# Reading an antibody interface with a Fis family transcriptional regulator

The target was a Fis family transcriptional regulator, possibly a single domain of it. Its binding site lay mostly on helices, with a neighbouring strand and loops, and mixed charged side chains with hydrophobic ones. The binder was an antibody Fv.

Target sequence: MKALGKREMGRLERELVACLTDACETAKAEIVGFSWLTHRLDPEDFPGSLRITWVFEQEADKAAAVAGDAKARMLALTCQALDHAGIQLDHPAWHVRYDSEEACARVHGGDWGKRLQGH

Starting binder: VH: QVQLVQSGAEVKKPGSSVKVSCKASGGNKPEIFSSWVRQAPGQGLEYLGEVLPDFGYTNYNKKFKGRVTITADKSTSTAYMELSSLRSEDTAVYYCARDFPLGSPGKVFMAYWGQGTMVTVSS VL: DVVMTQSPLSLPVTLGQPASISCRSSQSLLSSNGKYYLNWFQQRPGQSPRRLIYKVSNRDSGVPDRFSGSGSGTDFTLKISRVEAEDVGVYYCMQLTKDTDTFGQGTKLEIK

Folding the sequences together gives this model.
Amino acid sequence: MKALGKREMGRLERELVACLTDACETAKAEIVGFSWLTHRLDPEDFPGSLRITWVFEQEADKAAAVAGDAKARMLALTCQALDHAGIQLDHPAWHVRYDSEEACARVHGGDWGKRLQGH
Amino acid sequence: QVQLVQSGAEVKKPGSSVKVSCKASGGNKPEIFSSWVRQAPGQGLEYLGEVLPDFGYTNYNKKFKGRVTITADKSTSTAYMELSSLRSEDTAVYYCARDFPLGSPGKVFMAYWGQGTMVTVSS
Amino acid sequence: DVVMTQSPLSLPVTLGQPASISCRSSQSLLSSNGKYYLNWFQQRPGQSPRRLIYKVSNRDSGVPDRFSGSGSGTDFTLKISRVEAEDVGVYYCMQLTKDTDTFGQGTKLEIK
Repeated sequence: MKALGKREMGRLERELVACLTDACETAKAEIVGFSWLTHRLDPEDFPGSLRITWVFEQEADKAAAVAGDAKARMLALTCQALDHAGIQLDHPAWHVRYDSEEACARVHGGDWGKRLQGH
Repeated sequence: QVQLVQSGAEVKKPGSSVKVSCKASGGNKPEIFSSWVRQAPGQGLEYLGEVLPDFGYTNYNKKFKGRVTITADKSTSTAYMELSSLRSEDTAVYYCARDFPLGSPGKVFMAYWGQGTMVTVSS
Repeated sequence: DVVMTQSPLSLPVTLGQPASISCRSSQSLLSSNGKYYLNWFQQRPGQSPRRLIYKVSNRDSGVPDRFSGSGSGTDFTLKISRVEAEDVGVYYCMQLTKDTDTFGQGTKLEIK
């Protein structure tokens, strides 16, 4: 992707949120145990820092989805949202994370702000 | 149960500034947008602007260009709106509206509203 | 900026009867992904606004099924199938599709 100005990046993030909302609604109808998704990025390392995190209620549901056909589906929905937002990634799968409320509760006391900061 | 709690009412003189805070409580998920809307007595809703959490990019209603500054502090889950060069016509209730992670269906685009902050500008 | 025009601005309704509120935009609200980001808000007397409907037709959690939204292009409608006393208040449409978000003027719903 070309380097973007601050206004262009803001517009792009707003469009990404819209497209990820559509992906989320689709996935809630199709994927057992899926709960929500979100994105994070660092403006100074974009698009390389972009992460899309798919969150399940339980670790077991996450593990089953990632081991099964749902993994390819989540990646496809993510790529569709990125394409509609005009974001191009060399390796989209490297930008997708999978997590659970159960794991966040156990390790971070349910604090997703801390959980998503990346370590 | 996410709740948005705004700072208390303020009485200001013309020419001064006001900064209203909006803190999310009960929520531990990252927010997506922090938007601000005002309502003059007996009037409708008027959009002021928004801030995007990751880029820190702001989008302001052009009517308020140069007088509105909207910020967010992700570490405290608090958003702020500052309006400068106050005039009597700025007397209004100021609302924050915020969004939270996408996987709670319908949680985007002003899903949650604060209780409002009355700002009165009088001599 | 996109101008959002509501009609009627005042809507007296007999309890138990239907109500319909129109919202029209000065330009198409179709976004680049083929969706409409048009929301409806309710403000009961003395309260903060509450979102009722997002993305044209989706009811928020806790919103009764007597509320429904529809529309496309420039024309959108909020319907209440049977008005109840708790529905008194002002209703606003708002577009979030274009760069600057804008509200309609509001429709004050009252019981006759």

Nothing was tested at the bench: all structures and effects on binding were computed predictions.

Binder residues carry H: for the heavy chain or L: for the light chain, and residues without a prefix belong to the target. Numbering runs sequentially along each chain rather than following an antibody scheme. Each candidate was made from, and compared with, the parent sequence, meaning the best design up to that point.

## 1. Candidate H:K29F+H:Y57L

The H:K29F+H:Y57L form of the binder was predicted to grip the target less tightly, and it was set aside. In the parent sequence, H:K29 in CDR-H1 lay against W36 and W112 and formed a salt bridge with E101, while H:Y57 in CDR-H2 rested on R7 and G10.

Phenylalanine cannot form a salt bridge, and leucine lacks tyrosine's broad ring, so either substitution could have been costly. The candidate could not be placed reliably on the target, however, which left no new contacts to support either explanation.

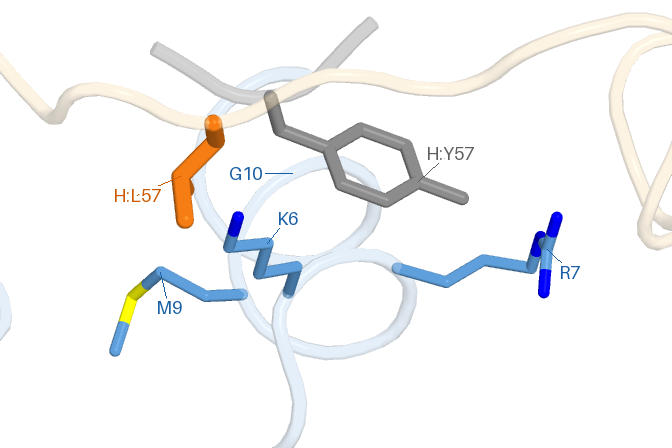
H:Y57L is shown with target K6, R7, M9 and G10, with the old side chain gray, the new one orange and the target's residues blue. In every panel, a dashed line is a polar contact in that particular model; the text goes by what most predictions agree on, which may be fewer bonds.

## 2. Candidate H:F55S

With H:F55S included, the binder was expected to outbind the parent sequence by a wide margin, and the substitution was carried forward. The CDR-H2 phenylalanine had touched M9, E13, L41, P43 and F46. Serine kept the contact with L41 and made a hydrogen bond to E13.

Next door, H:D54 lost its unfavourable closeness to the negative E13 and gained a salt bridge with R40. Removing the ring plausibly let the loop settle where its polar groups were better matched, outweighing the hydrophobic contact given up.

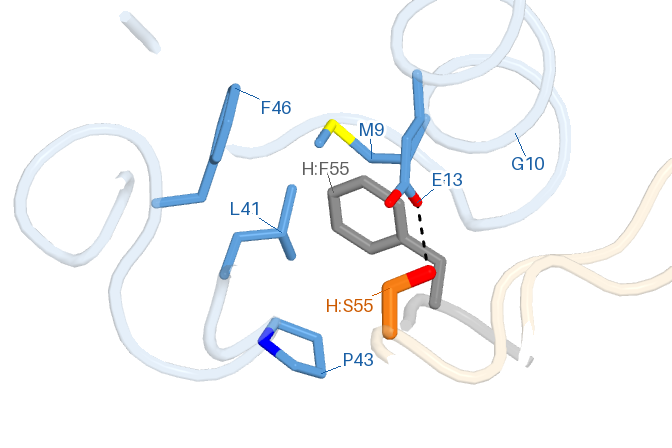
H:F55S is shown with target M9, G10, E13, L41, P43 and F46.

## 3. Candidate H:S55N

H:S55N left the antibody a far weaker binder in the prediction, so serine stayed. Asparagine still hydrogen-bonded to E13, but it leaned on P43 instead of L41. Meanwhile H:D54 lost its packing against R40 and its hydrogen bond to the L41 backbone, and H:N59 lost its bond to the G10 backbone.

Polarity alone was evidently not enough here. The larger amide seems to have disturbed the fit of its neighbours along the loop.

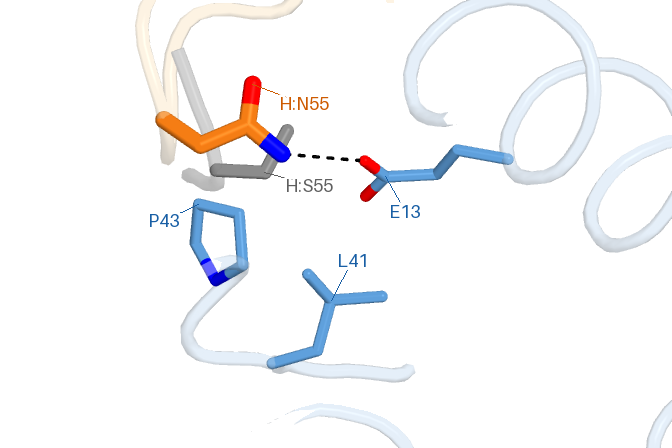
H:S55N is shown with target E13, L41 and P43.

## 4. Candidate L:S32K+L:K98W

After L:S32K+L:K98W, the modelled interface was about as stable as before, and the parent sequence was retained. L:S32 in CDR-L1 had only grazed E15 and H84, and lysine found no lasting partner. At L:98 in CDR-L3, neither lysine nor tryptophan engaged the target consistently. Even drastic changes in charge or size can matter little when a side chain has nothing to hold.

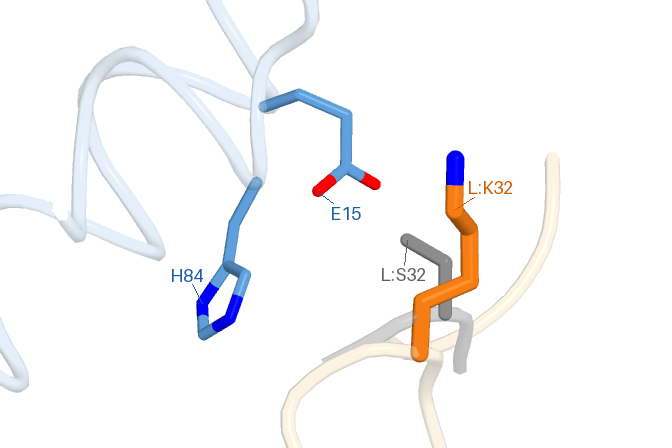
L:S32K is shown with target E15 and H84.

## 5. Candidate H:S55V+L:D99S

For H:S55V+L:D99S, the direction of predicted binding was steeply downward, and neither substitution was kept. Valine sat against E13, L41 and P43 but had no hydroxyl to bond with E13, and H:D54 again lost its packing against R40. In CDR-L3, the backbone of L:D99 had hydrogen-bonded to R11, whereas the serine made no persistent contact.

Both positions gave up polar interactions, so the loss could not be assigned to either alone.

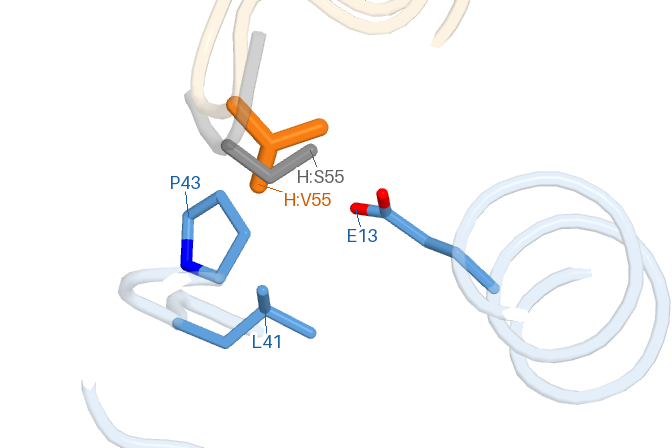
H:S55V is shown with target E13, L41 and P43.

## 6. Candidate H:L52F

H:L52F was predicted to benefit binding, and it entered the parent sequence. Leucine at this CDR-H2 position had reached only E13, while phenylalanine spread across E13, R14 and V17. Residues three or four apart share a face of a helix, and a flat ring can cover both a valine and the carbon stems of charged side chains.

That broader coverage probably explained the gain. Nearby, H:Y57 picked up L41, while H:F33 lost touch with R14 and V17, as though the new ring had taken over its role.

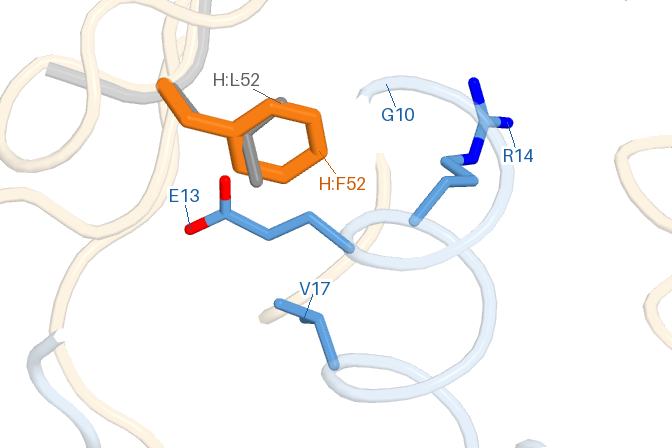
H:L52F is shown with target G10, E13, R14 and V17.

## 7. Candidate H:K29V+L:D101Q

The H:K29V+L:D101Q form was computed to hold the target less tightly and was dropped. Valine preserved the lysine's contact with W36 and added W112. In CDR-L3, glutamine still lay against R14 but could not reproduce the aspartate's salt bridge. H:E50 and H:F109 also stopped packing against that arginine.

A loosened hold on R14 was a reasonable explanation, although the substitutions were not tested separately.

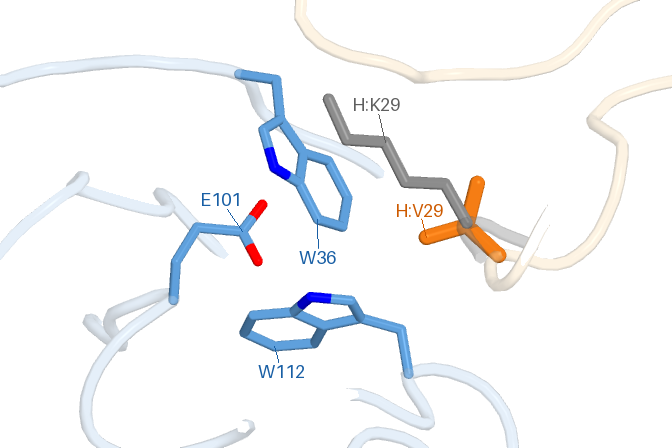
H:K29V is shown with target W36, E101 and W112.

## 8. Candidate H:N28A

With H:N28A in place, the binder was expected to track the parent sequence closely, and the substitution was not adopted. The CDR-H1 asparagine had made only glancing contact with E101, G110 and W112. Alanine still brushed G110 and W112, and H:P30 gained contact with T38. Trimming a residue to alanine reveals what its side chain contributes, and this amide apparently contributed little.

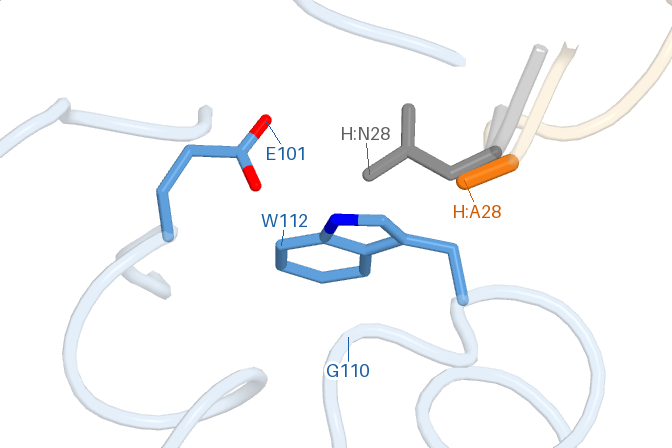
H:N28A is shown with target E101, G110 and W112.

## 9. Candidate H:S55D+H:P105L

H:S55D+H:P105L made for a much weaker predicted binder, so the parent sequence stood. Aspartate touched L41 and P43, but it put a negative charge beside E13, where serine had offered a hydrogen bond. H:D54 also lost its bond to the L41 backbone.

In CDR-H3, H:P105 had rested against K28, and leucine held no stable contact. Charge repulsion was a likely contributor, but losing proline's packing and backbone restraint may also have mattered.

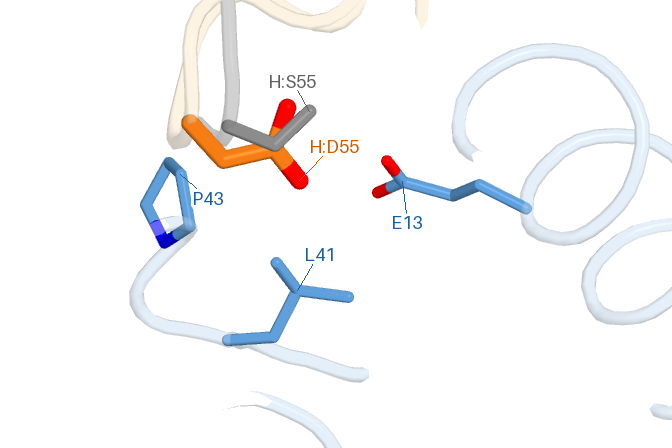
H:S55D is shown with target E13, L41 and P43.

## 10. Candidate H:T58H+L:S32R

The computed interface after H:T58H+L:S32R was plausibly as stable as before, and neither substitution was carried forward. Histidine at H:58 in CDR-H2 skimmed G10, just as threonine had. Arginine at L:32 replaced serine's faint contacts with a hydrogen bond to the H84 backbone, and H:F33 regained V17.

These additions brought no clear advantage, perhaps because fixing a flexible arginine in place can cost about as much as a hydrogen bond returns.

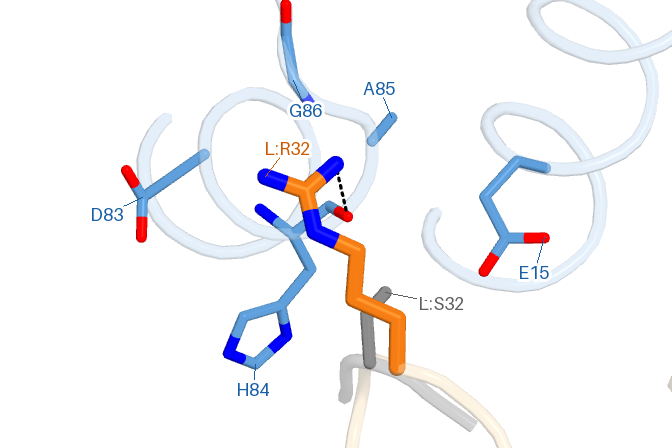
L:S32R is shown with target E15, D83, H84, A85 and G86.

## 11. Candidate H:N59M

With H:N59M, predicted binding moved downward, and asparagine was retained. This CDR-H2 residue had touched G10 and hydrogen-bonded to the backbone of G10 and R11. Methionine lay along G10, R11 and R14 but made none of those bonds. The result suggested that a well-placed amide was worth more here than wider nonpolar contact.

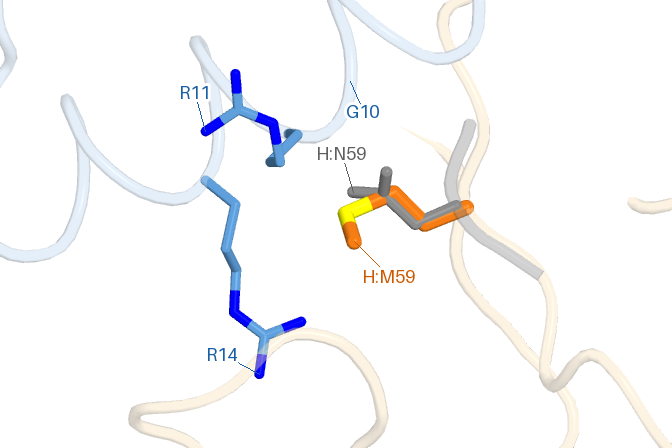
H:N59M is shown with target G10, R11 and R14.

## 12. Candidate H:E50R+H:D54S

H:E50R+H:D54S was predicted to be strongly detrimental to binding and was discarded. Both substitutions removed acids from CDR-H2. H:E50 had formed a salt bridge with R14, and arginine put a like charge there instead. Serine at H:54 still touched R40 but lost the hydrogen bond to the L41 backbone.

H:N59 also let go of G10 and R11. New backbone bonds from L:L96 and L:K98 to R14 did not make up the difference. Repulsion at R14 offered a natural explanation, though its share could not be isolated.

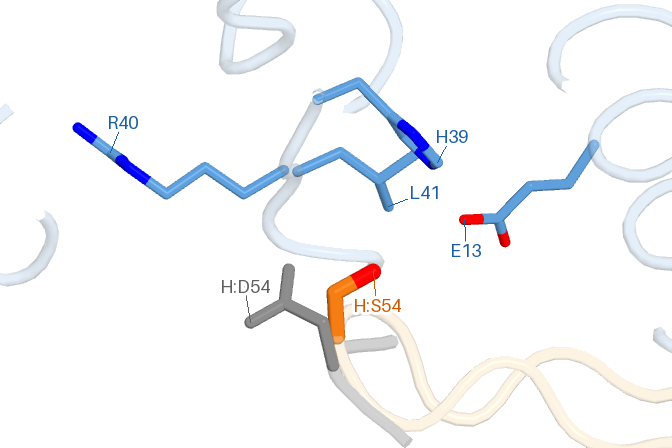
H:D54S is shown with target E13, H39, R40 and L41.

## 13. Candidate H:F33I+L:L96G

The H:F33I+L:L96G form was modelled as gripping the target more tightly, and it became the parent sequence. H:F33 in CDR-H1 had been without a consistent partner, whereas the smaller isoleucine lightly touched R14 and V17. In CDR-L3, leucine had only brushed R14, and glycine hydrogen-bonded to it through the backbone.

Less bulk may have let the binder close more neatly around the arginine. The credit belonged to the pair, since neither was tried alone.

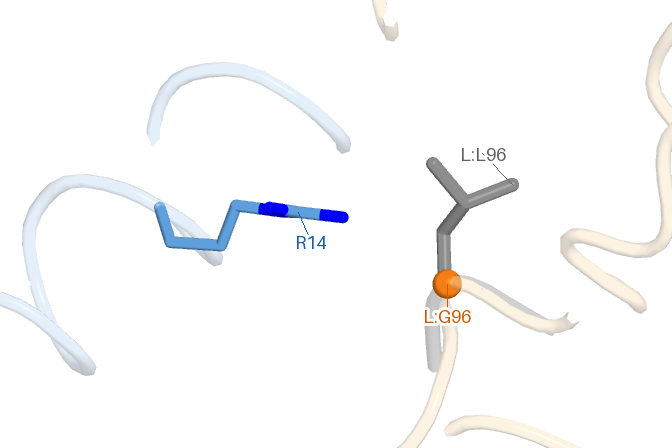
L:L96G is shown with target R14.

## 14. Candidate H:Y57I+H:K107G

Carrying H:Y57I+H:K107G, the binder was expected to outbind the parent sequence, and both substitutions were kept. Isoleucine retained tyrosine's hydrophobic contacts with M9 and P43 but not L41. In CDR-H3, H:K107 had lacked a regular partner, and glycine just reached T21 and E25.

Elsewhere, hydrogen bonds from H:N59 to R11 and from H:G103 to K28 disappeared, as did contact between H:F52 and G10. The contacts therefore did not explain the gain.

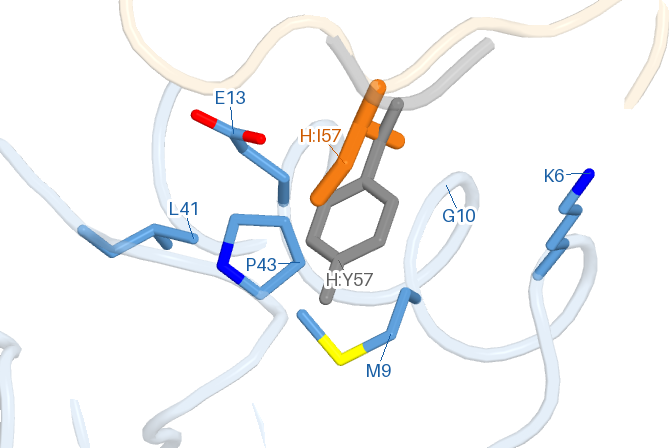
H:Y57I is shown with target K6, M9, G10, E13, L41 and P43.

## 15. Candidate L:Y54N+L:G96A

L:Y54N+L:G96A left the antibody about an equally good binder by prediction, and the parent sequence was unchanged. The framework residue L:Y54 had made marginal contact with E25, which asparagine did not sustain. Alanine at L:96 preserved the backbone hydrogen bond to R14, suggesting room for a methyl group.

H:V108 gained contact with T21, H:F109 with A18, and L:K35 formed a salt bridge with D22, all without a clear net benefit.

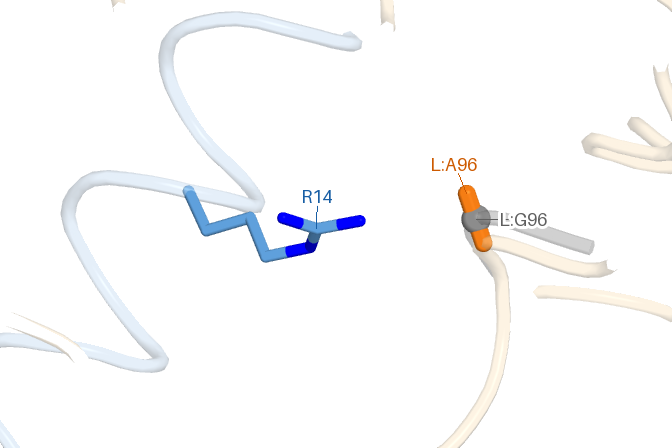
L:G96A is shown with target R14.

## The resulting design

The best design overall was candidate 14, which differed from the start by H:F33I+H:L52F+H:F55S+H:Y57I+H:K107G+L:L96G. It was predicted to bind far better than the starting antibody, and its interface was modelled with confidence.

Final binder: VH: QVQLVQSGAEVKKPGSSVKVSCKASGGNKPEIISSWVRQAPGQGLEYLGEVFPDSGITNYNKKFKGRVTITADKSTSTAYMELSSLRSEDTAVYYCARDFPLGSPGGVFMAYWGQGTMVTVSS VL: DVVMTQSPLSLPVTLGQPASISCRSSQSLLSSNGKYYLNWFQQRPGQSPRRLIYKVSNRDSGVPDRFSGSGSGTDFTLKISRVEAEDVGVYYCMQGTKDTDTFGQGTKLEIK

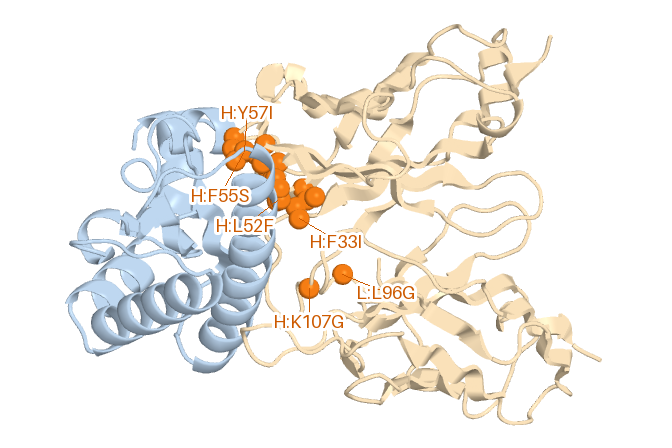
The whole final complex is shown with the target pale blue, the binder pale orange and the side chains that differ from the start as orange spheres.

## What this target wants from a binder

The predictions favored a close, acidic surround for target R14. H:E50 and L:D101 supplied salt bridges, H:F109 lay against it, and an aromatic ring at H:52 spanned E13, R14 and V17. Isoleucine at H:33 together with a small residue at L:96 also suited this region.

Along CDR-H2, they favored aspartate at H:54 facing R40 and the L41 backbone, a small hydroxyl side chain at H:55 for E13, and asparagine at H:59 for the G10 backbone. Isoleucine at H:57, against M9 and P43, was favored in combination with glycine at H:107.

Further out, H:K29, H:P30 and H:P101 covered W36, while L:N33, L:Y37 and L:K55 offered polar or positive partners to the acidic patch of D22 and E25. Most of these were never varied, so their value was inferred from structure. The substitutions tried at H:28, H:58, L:32, L:54 and L:98 made little predicted difference.

The predictions disfavored candidates that neutralized or reversed the acids around R14, replaced H:K29 with a hydrophobic residue, or traded the H:59 amide for nonpolar contact, although only the last was tested alone. The most consistent warning concerned H:55, where every design with a side chain larger than serine, whether aromatic, branched, amide or acidic, was predicted to bind far less well than its serine-bearing comparison.